Client: My target is a putative pre-16S rRNA nuclease from a candidate division WOR-3 bacterium, possibly just one domain of it: MIPHCWEHTILPMKKERFGRVLAVDYGKKRVGLAWSDEMRLVVTPLKAFDNDETLMQRLISLIKENNVTEVVFGIPIRMSGEEGEIAEEIREFAHELSKRVPGVVVDFFDESLTSKDAETLFRAKHGRHPVGKKDKYLVDSYSAAILLEEFLRRDEDF

The starting nanobody, numbered sequentially along its chain, is: QVQLVESGGGLVQAGGTLKLSCAASGSTSGINVMAWYRQAPGKQRELVASILSNGRSKYADSVKGRFTISKDNAENTLYLRMNSLKPEDTAVYYCKAEELSYDSYADYWGQGTQVTVSS

How does it sit?

Consultant: Structures and outcomes here are all computed, with nothing measured in a lab. The binder's CDR2 lies against the target's M39, L41 and V42 loop. In CDR3, binder K96 forms a salt bridge with target E38, while E98 and D107 pair with target R20. Binder Y102 rests against target L46, K47, L138 and S141.

Client: What does V to Q at position 33, in CDR1, do?

Consultant: It ranks worse. The valine sits against target D37, and with glutamine no reliable pose emerges. A longer polar side chain may fit poorly there.

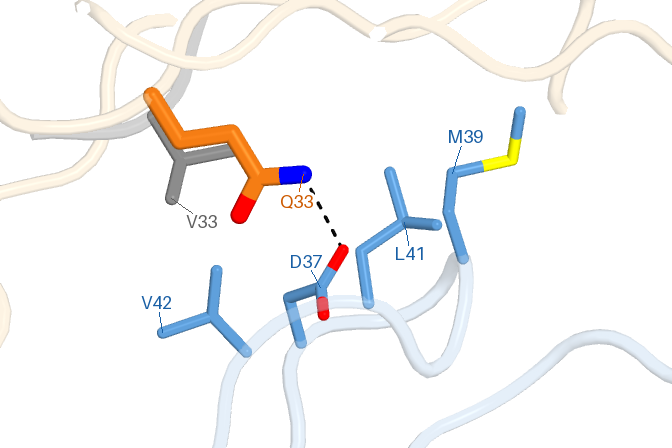
V to Q at position 33 near target D37, M39, L41 and V42, with the old side chain gray, the new one orange and the target blue. Only one of the repeated predictions is pictured each time, with dashes for its possible hydrogen bonds; some don't hold up in repeat predictions, and the text doesn't count them.

Client: How about Y to S at position 59, L to Y at position 100 and Y to R at position 102?

Consultant: The combination ranks lower. Beforehand, Y59 grazes target M39, L100 meets target T44, and Y102 fills the patch around target L46. Afterward the pose is uncertain, and no single edit can be blamed.

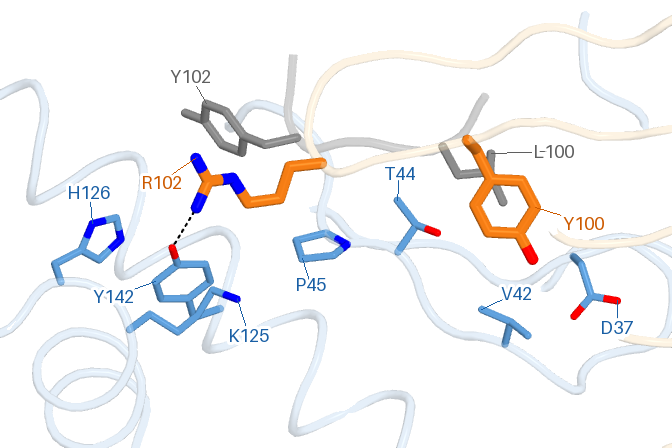
L to Y at position 100 and Y to R at position 102, with target T44, P45 and Y142.

Client: And R to Y at position 56, in CDR2?

Consultant: Predicted binding is weaker. Arginine lies along target L41 and hydrogen-bonds to its backbone. Tyrosine yields no dependable pose, perhaps because it cannot reproduce that bond.

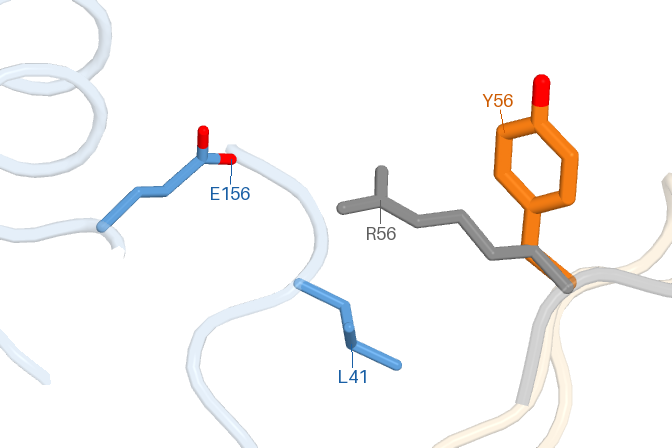
R to Y at position 56, with target L41 and E156.

Client: What about R to Y at position 56 with S to R at position 57 and L to I at position 100?

Consultant: This ranks worse too. The original residues touch target L41 and T44, but the variant cannot be placed with confidence. The edit at 56 could account for that alone.

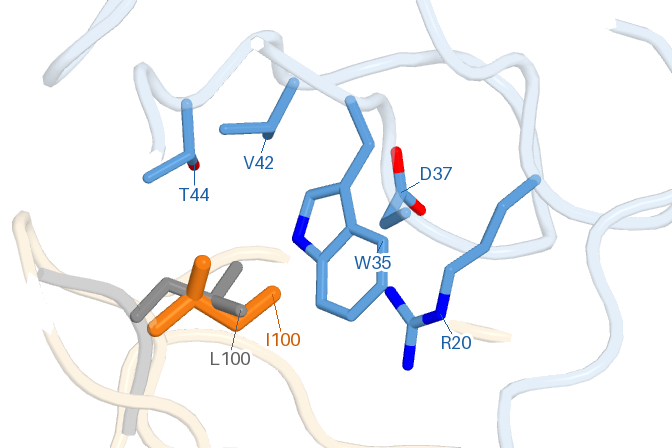
L to I at position 100, with target W35, D37 and T44.

Client: And Y to H at position 59, in CDR2?

Consultant: It ranks better and becomes the working design. Tyrosine only brushes target M39; histidine also brushes E16 and F18, and neighboring binder A60 now settles against F18. The smaller ring may let this edge come closer.

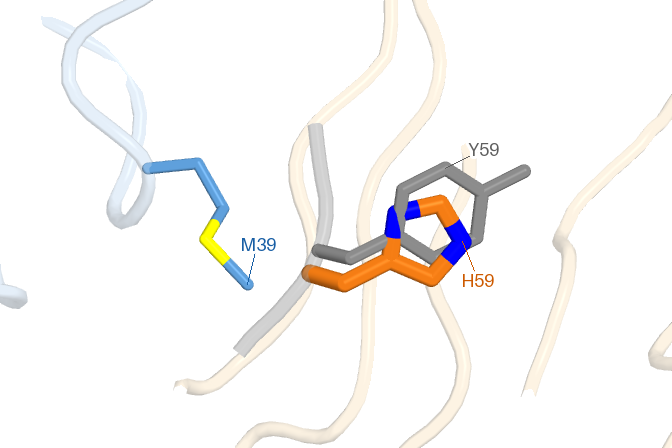
Y to H at position 59, with target M39.

Client: What about L to V at position 52, Y to N at position 105 and D to Y at position 107?

Consultant: Predicted binding is much stronger, so all three carry forward. V52 keeps leucine's contacts with target L41 and V42. N105 stays on target W35 but gives up L46. D107, by now only grazing target R20, becomes a tyrosine with no consistent partner. These contacts don't explain the gain, and the credit cannot be divided.

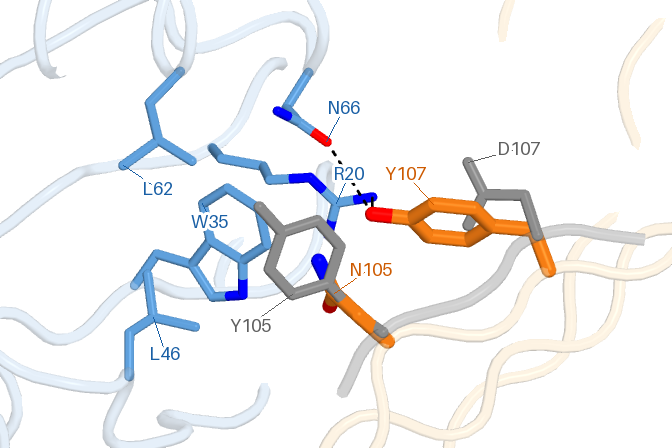
Y to N at position 105 and D to Y at position 107, with target R20, W35, L46 and N66.

Client: And E to N at position 98, in CDR3?

Consultant: That ranks far lower. Glutamate's salt bridge with target R20 disappears, and the shorter, neutral asparagine hardly reaches it. Binder K96 no longer sits near R20's like charge, but that relief apparently cannot compensate.

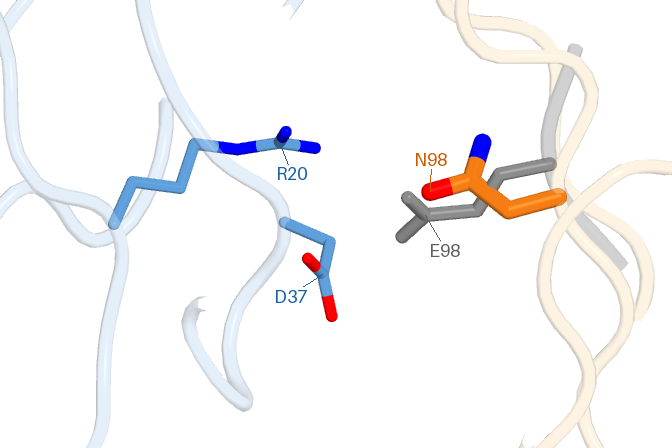
E to N at position 98, with target R20 and D37.

Client: What does L to D at position 100 do?

Consultant: It is predicted to destabilize the complex. Leucine rests on target D37 and T44, whereas aspartate just skims T44, although binder N32 gains contact with target V42. A negative charge near D37 is plausibly unwelcome.

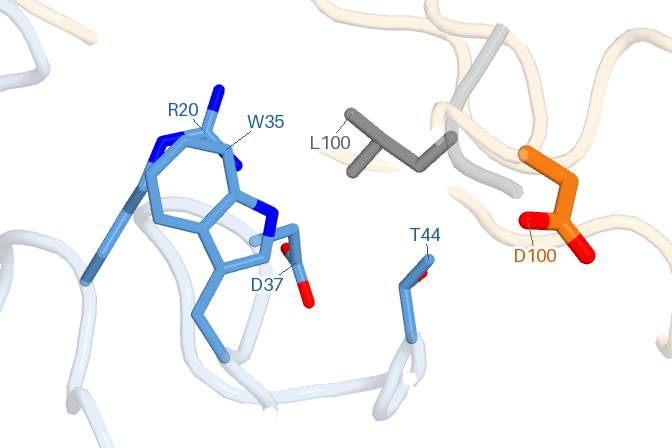
L to D at position 100, with target R20, W35, D37 and T44.

Client: How about E to G at position 98 with Y to N at position 102?

Consultant: The pair is far less likely to bind, by the model, and has no reliable pose. It removes both the acid that pairs with target R20 and the ring against target P45, L46, K47, L138 and S141. Either loss could matter.

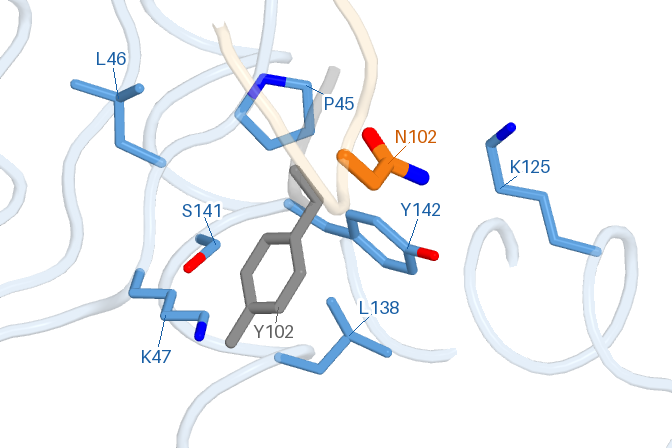
Y to N at position 102, overlaid on the working design's pose, with target L46, K47, L138 and S141.

Client: And S to R at position 57 alone?

Consultant: The ranking is essentially unchanged, so serine stays. Both residues merely graze target L41, and the added charge finds no partner.

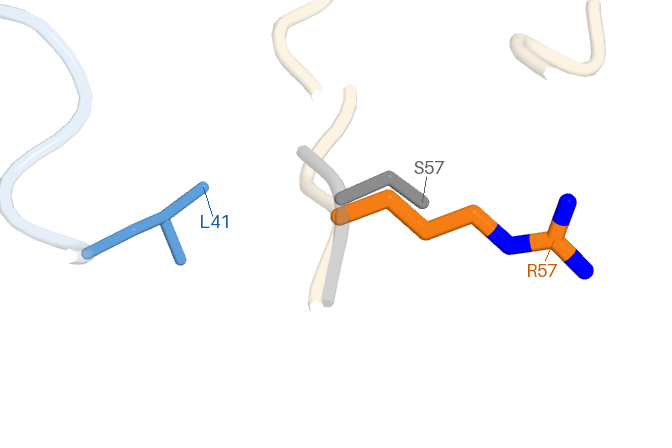
S to R at position 57, with target L41.

Client: What about H to W at position 59?

Consultant: Predicted binding is much weaker. Both rings touch target E16 and M39 lightly, and tryptophan also grazes F18, so contacts don't explain the drop. Bulk may be the problem, since histidine also outranks tyrosine here.

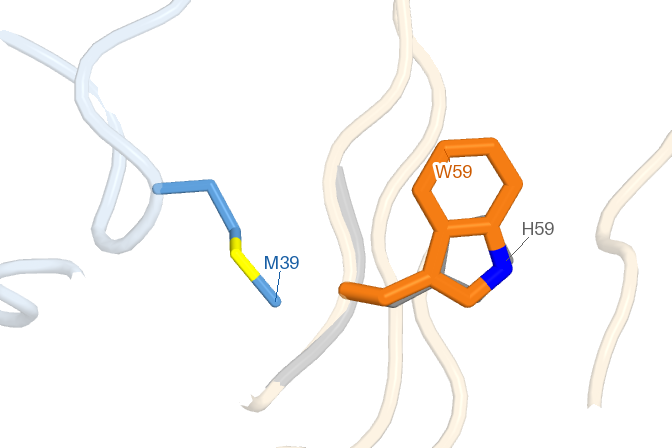
H to W at position 59, with target M39.

Client: And S to G at position 57 with Y to F at position 102?

Consultant: Together they rank lower. Position 57 still skims target L41. Phenylalanine keeps target P45, L46 and L138 but loses K47 and S141, while binder D103 picks up backbone hydrogen bonds to P45 and K47. Tyrosine's hydroxyl may help seat the ring, though the glycine could also contribute.

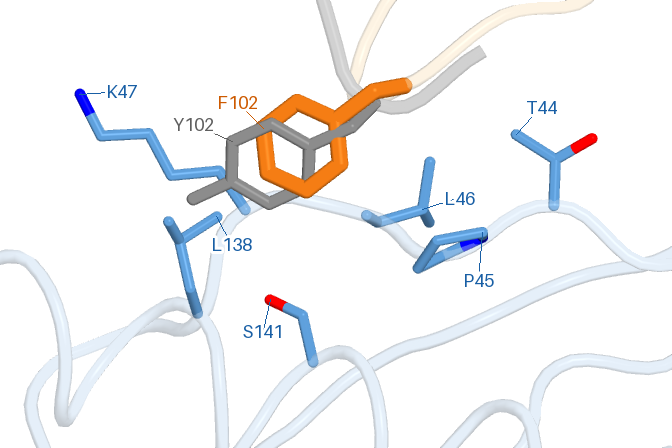
Y to F at position 102, with target P45, L46, K47, L138 and S141.

Client: What does K to R at position 58, in CDR2, do?

Consultant: It ranks about level, and lysine stays. Either long, basic side chain lies across target M39 and L41 and hydrogen-bonds to the M39 backbone.

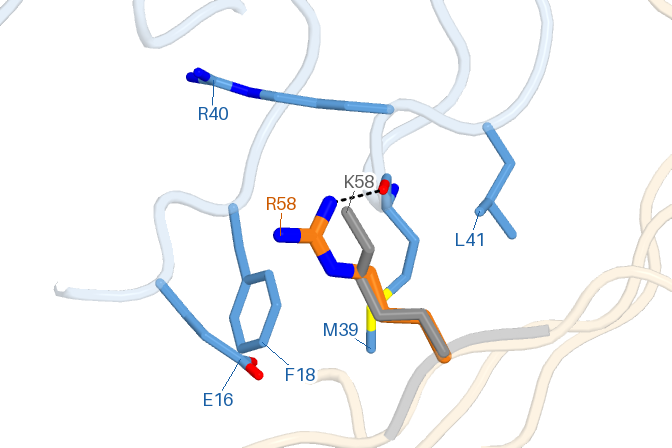
K to R at position 58, with target M39, R40 and L41.

Client: How about S to L at position 50, in CDR2, with S to K at position 101, in CDR3?

Consultant: They are predicted to stabilize the complex, and both join the working design. Leucine keeps serine's contact with target M39 and adds D37, possibly filling spare room. Lysine grazes target L46 as well as T44 and P45. Binder Y102 regains a backbone hydrogen bond with target K47 but leaves P45, and L100 leaves D37. Neither edit's share is isolated.

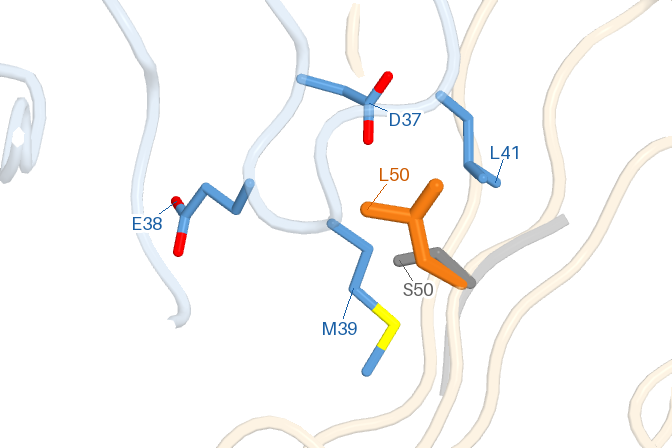
S to L at position 50, with target D37, E38, M39 and L41.

Client: And V to K at position 33 with L to Q at position 100?

Consultant: That ranks far worse. Nonpolar side chains against target D37 and T44 become longer polar ones, and no trustworthy pose remains. Lysine might seem a natural partner for D37, but this combination gives no support for it.

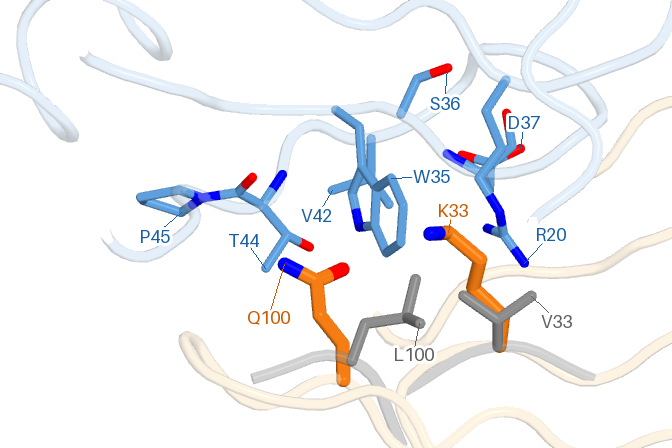
V to K at position 33 and L to Q at position 100, overlaid on the working design's pose, with target D37, V42 and T44.

Client: What about N to H at position 105?

Consultant: It ranks higher and is kept. Histidine stays against target W35 and also reaches N66 with a hydrogen bond, while binder Y107 comes to rest on N66. A small polar ring seems suited to an aromatic neighbor beside an amide.

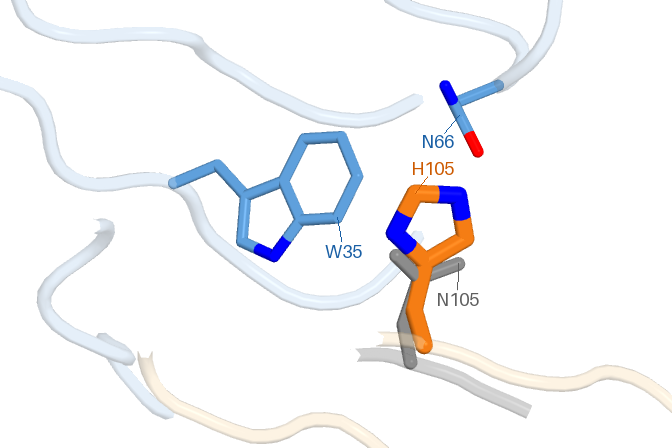
N to H at position 105, with target W35 and N66.

Client: Which design is best overall?

Consultant: That one, which ranks far above the start and has a confidently predicted interface. It carries L50, V52, H59, K101, H105 and Y107: QVQLVESGGGLVQAGGTLKLSCAASGSTSGINVMAWYRQAPGKQRELVALIVSNGRSKHADSVKGRFTISKDNAENTLYLRMNSLKPEDTAVYYCKAEELKYDSHAYYWGQGTQVTVSS

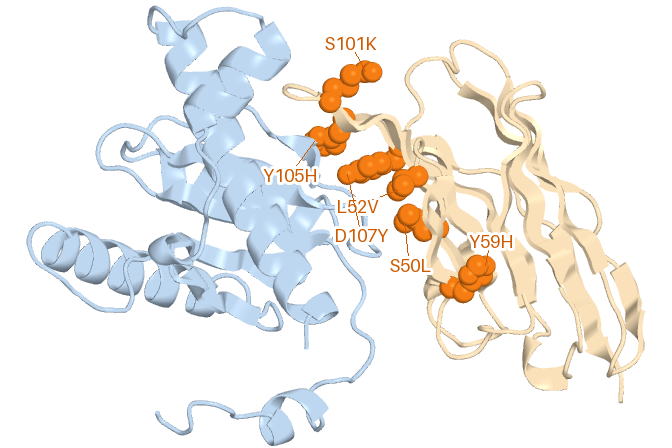
The final complex, target pale blue and binder pale orange, with side chains that differ from the start as orange spheres.

Client: So what does this target want from a binder?

Consultant: The predictions favor an acid at binder position 98 for target R20, with K96 and Y37 meeting target E38. Along the target's D37 to V42 loop, they favor nonpolar V33, L50 and V52, arginine at 56 for the L41 backbone, and lysine or arginine at 58. In CDR3, they favor leucine at 100, tyrosine at 102 against target L46 and L138, and histidine at 105 for target W35 and N66, with Y107 alongside on R20 and N66. Support for 50, 52, 102 and 107 comes only from combined edits and contacts.

They argue against losing the charge at 98, an acid at 100, long polar side chains at 33, tyrosine at 56, and rings larger than histidine at 59.